# What does this importin domain ask of a small helical binder?

What stands out on this patch of the target? A tyrosine does, sitting in a loop beside a proline, close to where a greasy helix ends. The target is an importin N-terminal domain-containing protein from Euphyllophyta, and the binder is a 63-residue helical miniprotein.

Target sequence: MAFSSADLLAVCGLLEKALSQDESLRKPAESALTAGENNPGFCSLLLEIMASKDINVNSSARWLASVYLKNNINHCWRVRRDSPVTDEEKSYVRNKLLDLIREENSQIAVQLALVICKIARFDYPKEW

Starting binder: MSRFRKLVDYLVRLLRNNGMFRLASQIESIARAWEESGDSDEESELRLLREFERLLEAYDREQ

How does the starting design meet that tyrosine, Tyr124? Binder Phe4 packs on it, and binder Glu45 hydrogen-bonds to it. Further along, binder helix 1 lies over target Ile101, Ala109, Leu112, Ala113 and Ile116, while helix 3 brings acids to target Lys118 and Arg121.

How are the outcomes known? Structures and rankings alike are computed, the rankings by scoring predicted complexes; nothing here is measured. Each mutant is compared with the working design, the best so far, which at first is the starting binder.

## 1. What do F4I + N18L do at the two ends of helix 1?

This mutant ranks far lower than the working design, which stays. Ile4 keeps Phe4's packing on target Tyr124 and its backbone hydrogen bond there. At position 18, the asparagine side chain hydrogen-bonds to the backbone of target Glu103, Asn105 and Ser106. Leu18 only packs, on Glu103, Glu104 and Ala109. A likely reason is that leucine cannot make those hydrogen bonds.

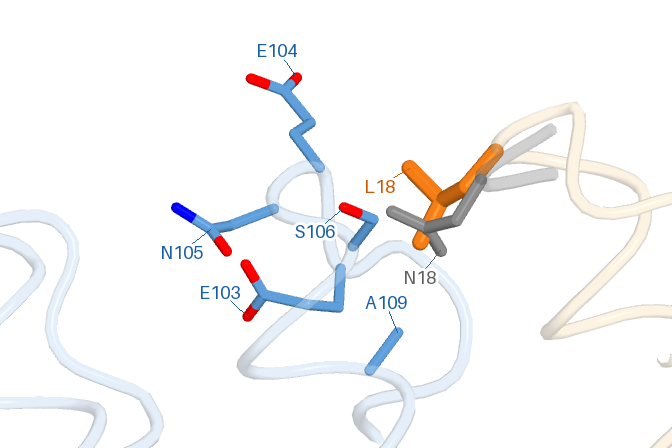
Close-up of N18L, with the old side chain gray, the new one orange, and target residues Glu103, Glu104, Asn105, Ser106 and Ala109 blue. Throughout, dashed lines are the polar contacts of just the one model drawn; only those that persist from model to model count as bonds in the text.

## 2. Can F4Y + L11V + L14W + R50K reshape both helices at once?

The mutant scores far below the working design, which is kept. Leu11 had packed on target Ala113 and Ile116, and Leu14 on Ile101, Ala109, Leu112 and Ala113. On helix 3, Arg50 sat near target Arg121, a like charge that lysine would preserve. The new complex is not predicted with confidence, so there are no contacts to compare and the cause stays open.

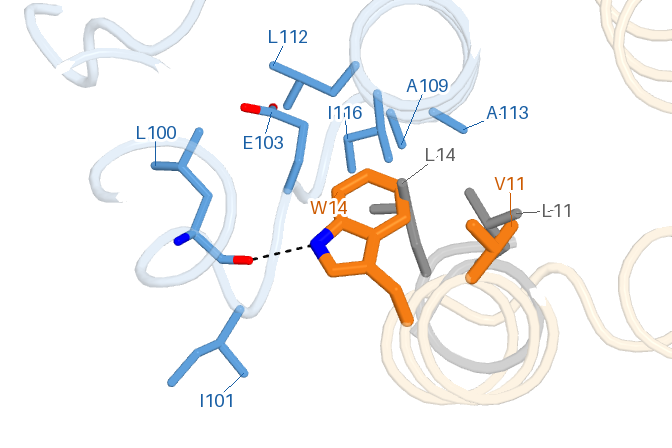
Close-up of L14W and L11V, with target residues Leu100, Ile101, Glu103, Ala109, Leu112, Ala113 and Ile116.

## 3. How do larger rings, Y10W + L14F, sit on the greasy patch?

They are predicted to weaken binding, and the working design is unchanged. Tyr10 packs on target Leu98, Ile101 and Ile116, and its side chain hydrogen-bonds to the backbone of Leu97 and Ile101. Trp10 bonds to the backbone of Leu98 instead and loses Ile101. Phe14 gains Leu100 but gives up Ala113. The extra bulk may disturb neighbors, since Leu11 and Arg13 each lose a contact too.

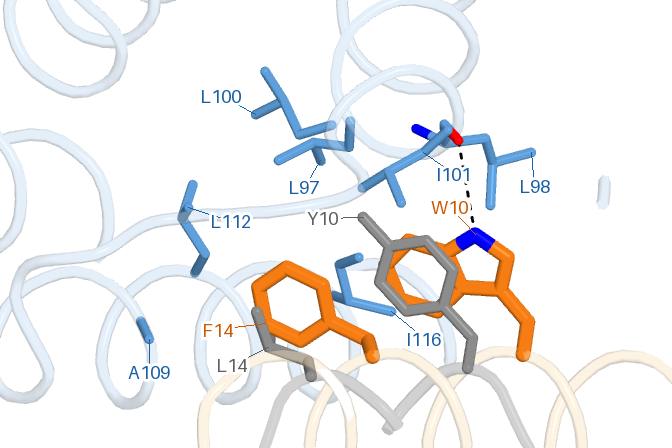
Close-up of L14F and Y10W, with target residues Leu97, Leu98, Leu100, Ile101, Ala109, Leu112 and Ile116.

## 4. What if polarity shifts at four places, with Y10F + L14S + E45Q + L56N?

The mutant underperforms by a wide margin in silico, so the working design remains. Before the change, Leu14 and helix 3's Leu56 both pack on greasy target residues, Leu56 on Ala113 and Leu114, while Glu45 bonds to Tyr124. Afterward the predicted placement is too uncertain to read contacts from. Polar serine and asparagine probably suit those greasy surroundings poorly, though the four replacements cannot be separated.

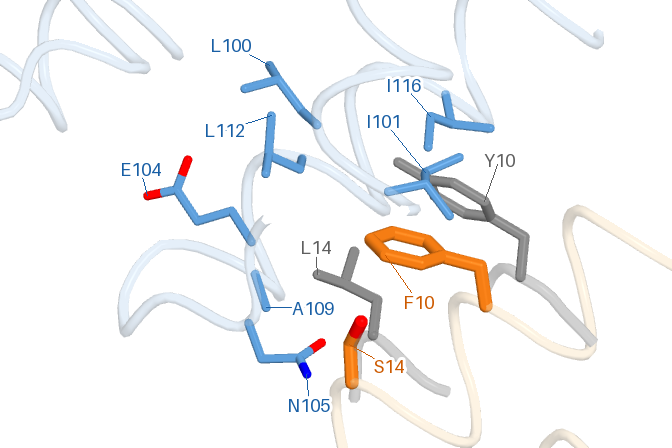
Close-up of Y10F and L14S, with target residues Leu100, Ile101, Glu104, Asn105, Ala109, Leu112 and Ile116.

## 5. What do R3Q + Y10F change along helix 1?

The pair ranks higher and becomes the working design. Arg3 had hydrogen-bonded to the backbone of target Pro125; Gln3 packs on Tyr124 and Trp128 and bonds to the backbone of Trp128. Phe10 gives up tyrosine's hydrogen bonds yet still packs on Leu98, Ile101 and Ile116. Phenylalanine plausibly suits that greasy setting, but the gain belongs to the pair, and it comes even though Phe4's backbone bond to Tyr124 is lost.

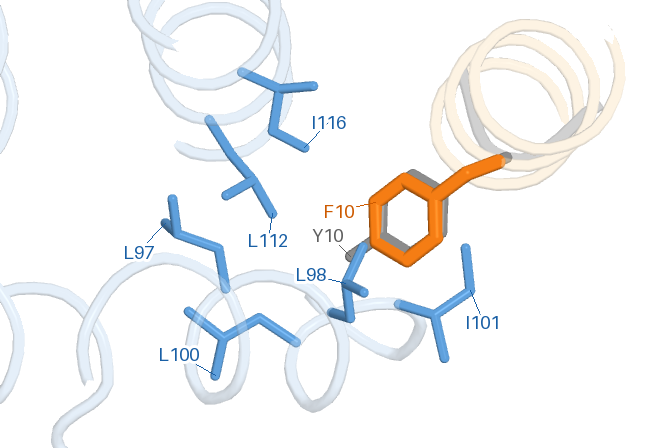
Close-up of Y10F, with target residues Leu97, Leu98, Leu100, Ile101, Leu112 and Ile116.

## 6. Does L14F + E45P fit the new working design?

It scores below it, so Leu14 and Glu45 stay. Phe14 keeps all of leucine's contacts and adds target Leu100, but Phe10, Leu11 and Arg13 each lose one nearby. In helix 3, Pro45 still packs on Tyr124 without glutamate's hydrogen bond. Proline is also a poor fit inside a helix, which may contribute.

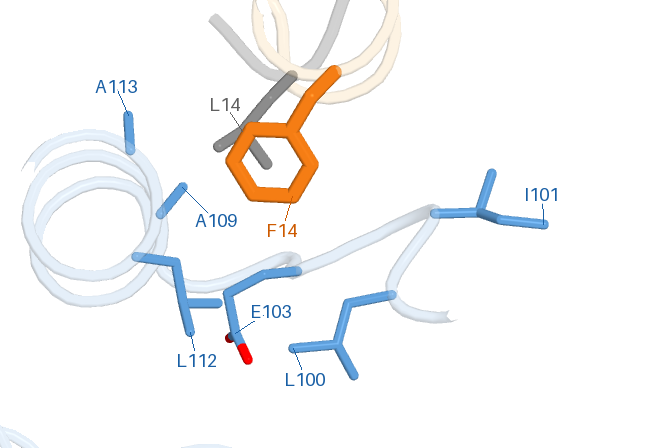
Close-up of L14F, with target residues Leu100, Ile101, Glu103, Ala109, Leu112 and Ala113.

## 7. What follows from V12I + R13E, side by side in helix 1?

This mutant outperforms its parent in silico and is the new working design. Residue 12 has no steady target contact before or after, and Glu13 packs on target Ile101 just as Arg13 did. The visible gains lie elsewhere: Asn18 bonds to the backbone of Ser106, and Asp60 forms a salt bridge with Lys70 and packs on Leu114. The contacts do not show how either replacement would cause this.

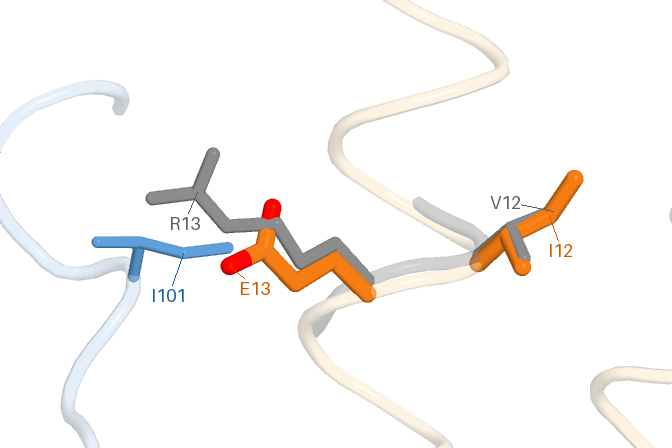
Close-up of R13E and V12I, with target residue Ile101.

## 8. Are leucine and isoleucine interchangeable in Q3R + L7I + L46I + L49I?

Not in this combination: it is predicted to weaken binding, and the working design holds. Arg3 regains its bond to the backbone of target Pro125 but no longer packs on Tyr124. Ile7 moves from Trp128 to Tyr124, and Ile46 touches the target only lightly, as leucine did. Ile49 keeps Ala120 and adds Cys117 and Tyr124. Isoleucine's different shape may upset the fit, even where contacts increase.

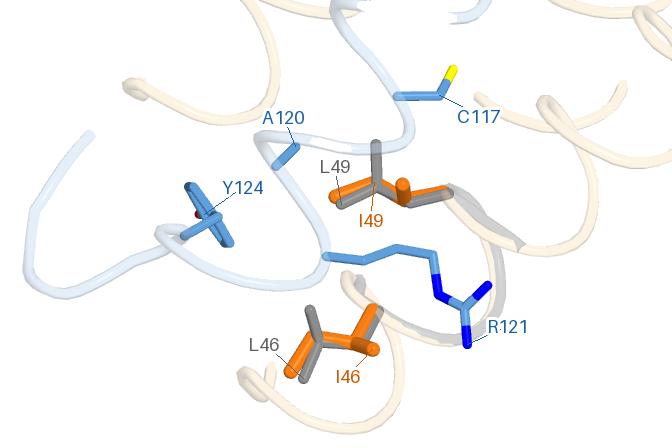
Close-up of L49I and L46I, with target residues Cys117, Ala120, Arg121 and Tyr124.

## 9. Can helix 1 take new charges in L11K + N17D + E42Y + L46I?

The mutant ranks far lower, leaving the working design in place. Leu11 had packed on target Ala113 and Ile116, Asn17 had bonded to the backbone of Ile101, and Glu42 had packed on Pro125. None of the new contacts can be read reliably. Lysine's charge probably sits badly against Ala113 and Ile116, but three other replacements came with it.

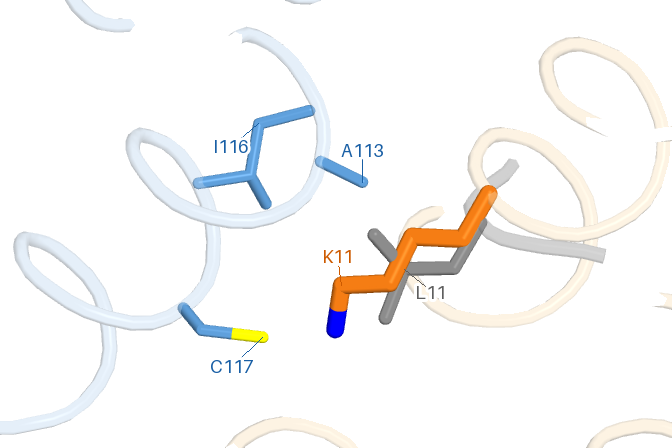
Close-up of L11K, with target residues Ala113, Ile116 and Cys117.

## 10. What do L7M + F10Y + L11W + L14W do to the face of helix 1?

They score far below the working design, which is retained. Met7 loses target Trp128, and Tyr10 keeps only Ile101. Trp11 trades Ala113 for Cys117. Trp14 holds every leucine contact and even adds a hydrogen bond to the backbone of Ile101. Two bulky tryptophans may crowd this face, since Gln3, Glu13 and Asn17 also lose contacts.

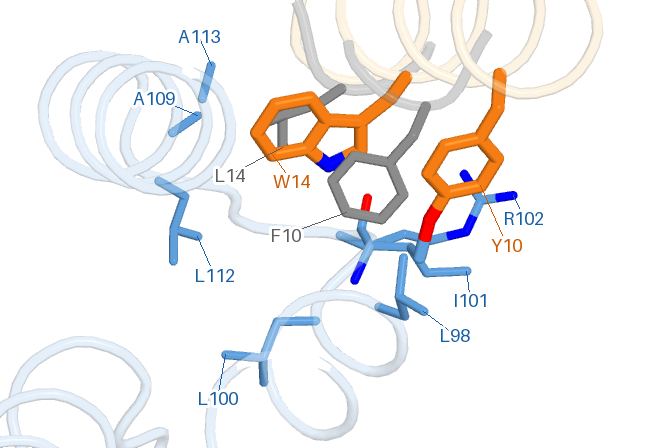
Close-up of L14W and F10Y, with target residues Leu98, Leu100, Ile101, Arg102, Ala109, Leu112 and Ala113.

## 11. What if acids give way, as in N17Y + E42D + E53W + D60L?

Binding is predicted to weaken greatly, and the working design stands. Tyr17 finds new partners in target Arg102, Glu103 and Glu104, and Asp42 stays on Pro125. Helix 3 changes more: Trp53 packs on Leu114 and Lys118 without glutamate's salt bridges to Lys118 and Arg121, and Leu60 loses those to Lys70 and Gln111's hydrogen bond. Lost negative charge facing basic residues is the likeliest problem.

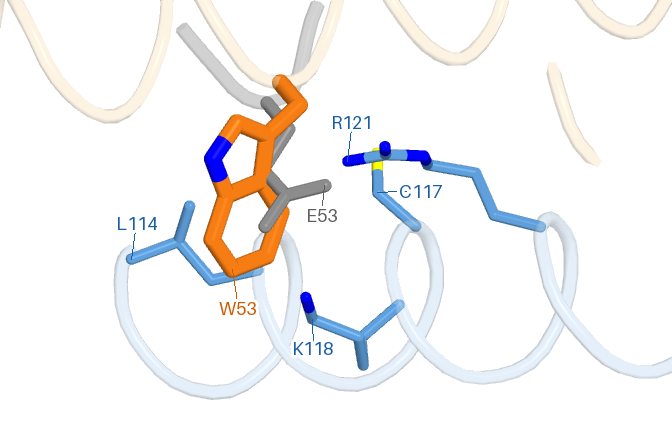
Close-up of E53W, with target residues Leu114, Cys117, Lys118 and Arg121.

## 12. How does F4R + L14Y + L49F + F52L redistribute rings and charge?

It underperforms badly in silico, so nothing is carried forward. Arg4 still packs on target Tyr124, Phe49 on Ala120, and Leu52 brushes Cys117 as before. Tyr14 gains Leu100 but loses Ile101 and Ala113. Tyrosine, larger and more polar than leucine, may fit that spot less well, though the replacements are not tested apart.

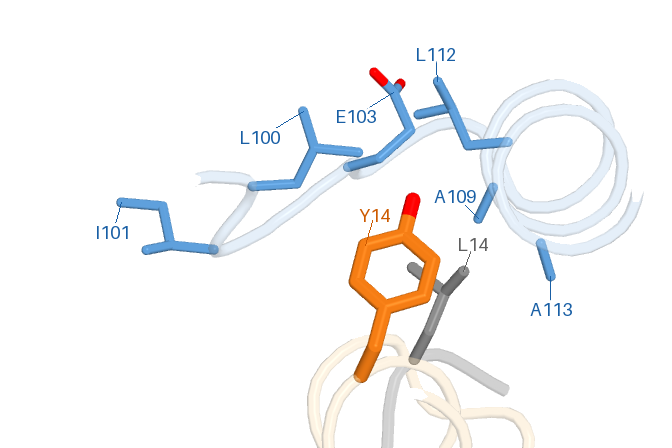
Close-up of L14Y, with target residues Leu100, Ile101, Glu103, Ala109, Leu112 and Ala113.

## 13. Do Q3W + F10W + E13D + M20F improve the fit of helix 1 and its loop?

The mutant ranks lower, and the working design continues. Trp3 keeps target Tyr124 and Trp128. Trp10 loses Ile116, and Phe20, in the loop, swaps Ser106 for Ala109. Asp13 no longer reaches Ile101, perhaps because its side chain is shorter than glutamate's.

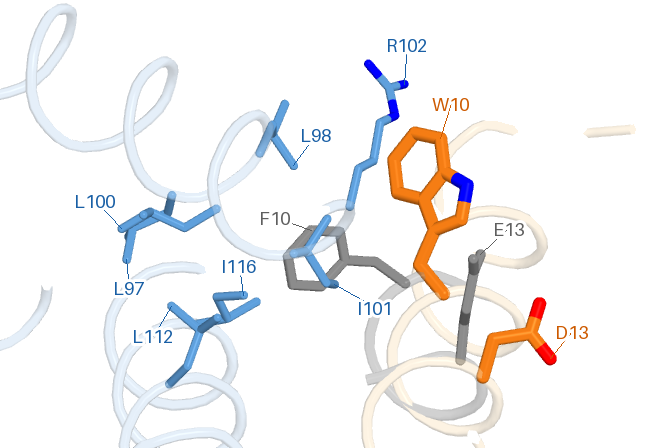
Close-up of F10W and E13D, with target residues Leu97, Leu98, Leu100, Ile101, Arg102, Leu112 and Ile116.

## 14. What happens with Q3F + L14T + L46F + E53G?

The result scores far below the working design, which is unchanged. The replaced residues had covered target Tyr124 and Trp128 (Gln3), the greasy helix (Leu14), and Lys118 and Arg121 (Glu53). No dependable placement is predicted for the mutant. Threonine, smaller and more polar than leucine, is a plausible weak point, but not an isolated one.

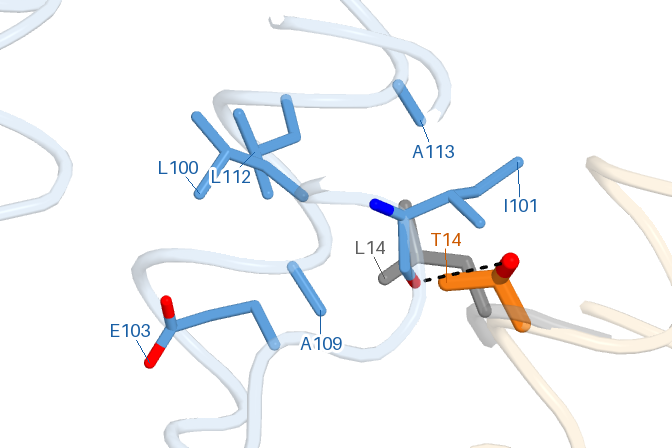
Close-up of L14T, with target residues Leu100, Ile101, Glu103, Ala109, Leu112 and Ala113.

## 15. What do the mostly conservative N17R + E53D + L56I + D60E do?

Together they rank higher, and this mutant becomes the working design. Asp53 keeps the salt bridge to target Lys118, drops Arg121 and gains Cys117. Ile56 still packs on Ala113 and Leu114, and Glu60 keeps all of Asp60's contacts, including Lys70. Arg17 packs on Ile101 but sits near Arg102, a like charge. Preserving the acids on helix 3 probably helps keep its contacts; the source of the gain is not isolated.

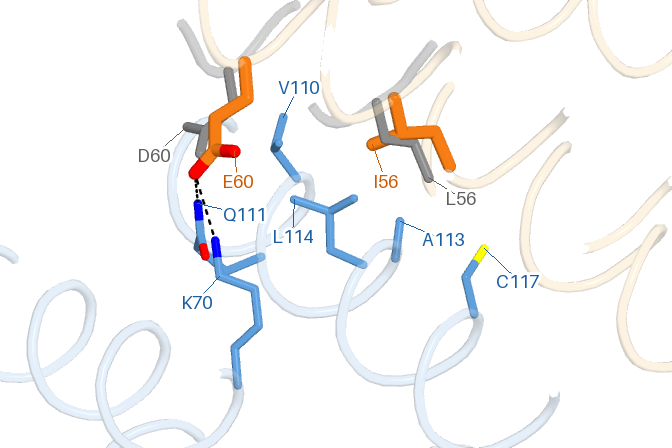
Close-up of D60E and L56I, with target residues Lys70, Val110, Gln111, Ala113, Leu114 and Cys117.

## 16. Can Q3W + R17Q + E42V + L46W add to that?

The mutant ranks level with the working design, which is kept. Trp3 packs on target Tyr124 and Trp128 as glutamine did, and Val42 stays on Pro125. Gln17 bonds to the backbone of Ile101 and Glu103, and Trp46 to that of Tyr124, while Asp53 loses Cys117. Gains and losses may simply offset.

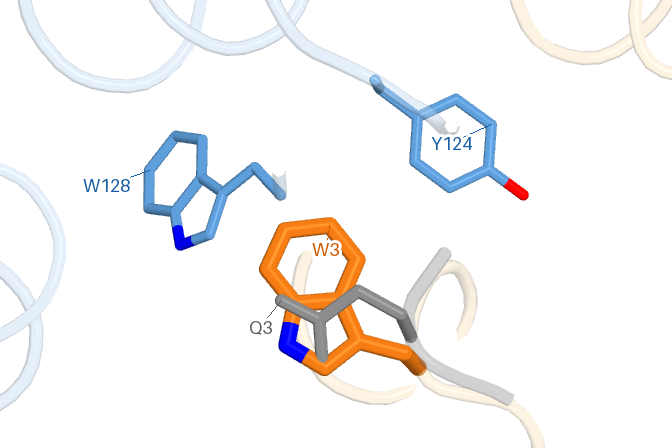
Close-up of Q3W, with target residues Tyr124 and Trp128.

## 17. What do Q3S + Y59W do at opposite ends of the interface?

They are predicted to weaken binding severely, so the working design survives. Ser3 only grazes target Tyr124 and Trp128, where Gln3 packs. Trp59 stays on Val110, as tyrosine did, though neighboring Glu60 loses Leu114. Serine is probably too small to cover the two aromatic residues.

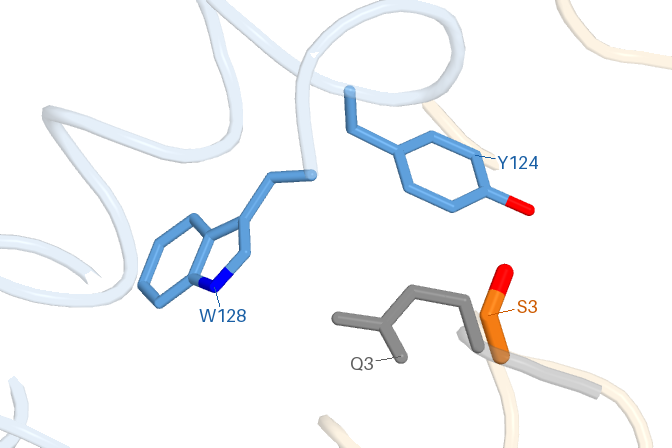
Close-up of Q3S, with target residues Tyr124 and Trp128.

## Which design comes out on top?

The best is the mutant that introduced N17R + E53D + L56I + D60E, which also carries R3Q, Y10F, V12I and R13E. It is predicted to bind far better than the starting design.

Final binder: MSQFRKLVDFLIELLRRNGMFRLASQIESIARAWEESGDSDEESELRLLREFDRLIEAYEREQ

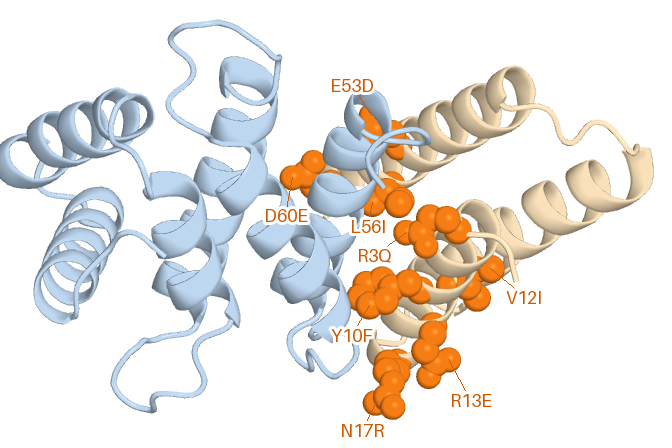
The whole final complex, target pale blue and binder pale orange, with side chains that differ from the start shown as orange spheres.

## What does this target want from a binder?

What belongs on the greasy helix? The predictions favor leucine at binder positions 11 and 14 and phenylalanine at 10. Every replacement of either leucine, whether polar, charged or bulkier, appears in a lower-ranked mutant, though always in company. Tryptophan at 10 fares no better.

What suits the loops? Asn18 appears valuable for its side-chain hydrogen bonds to the target backbone around Glu103; leucine there coincides with a large predicted loss. At position 3, glutamine covers Tyr124 and Trp128, tryptophan can keep those contacts, and serine looks too small.

What should helix 3 carry? Acids at 53, 57 and 60, facing Lys118 and Lys70, with aspartate or glutamate both workable at 53 and 60. Glu45 is worth keeping for Tyr124, and a greasy residue at 56 for Ala113 and Leu114.

What is best avoided? Removing those acids, putting polar or charged groups against the greasy helix, and crowding it with large rings. Since most replacements were tested in groups, these are leanings rather than rules.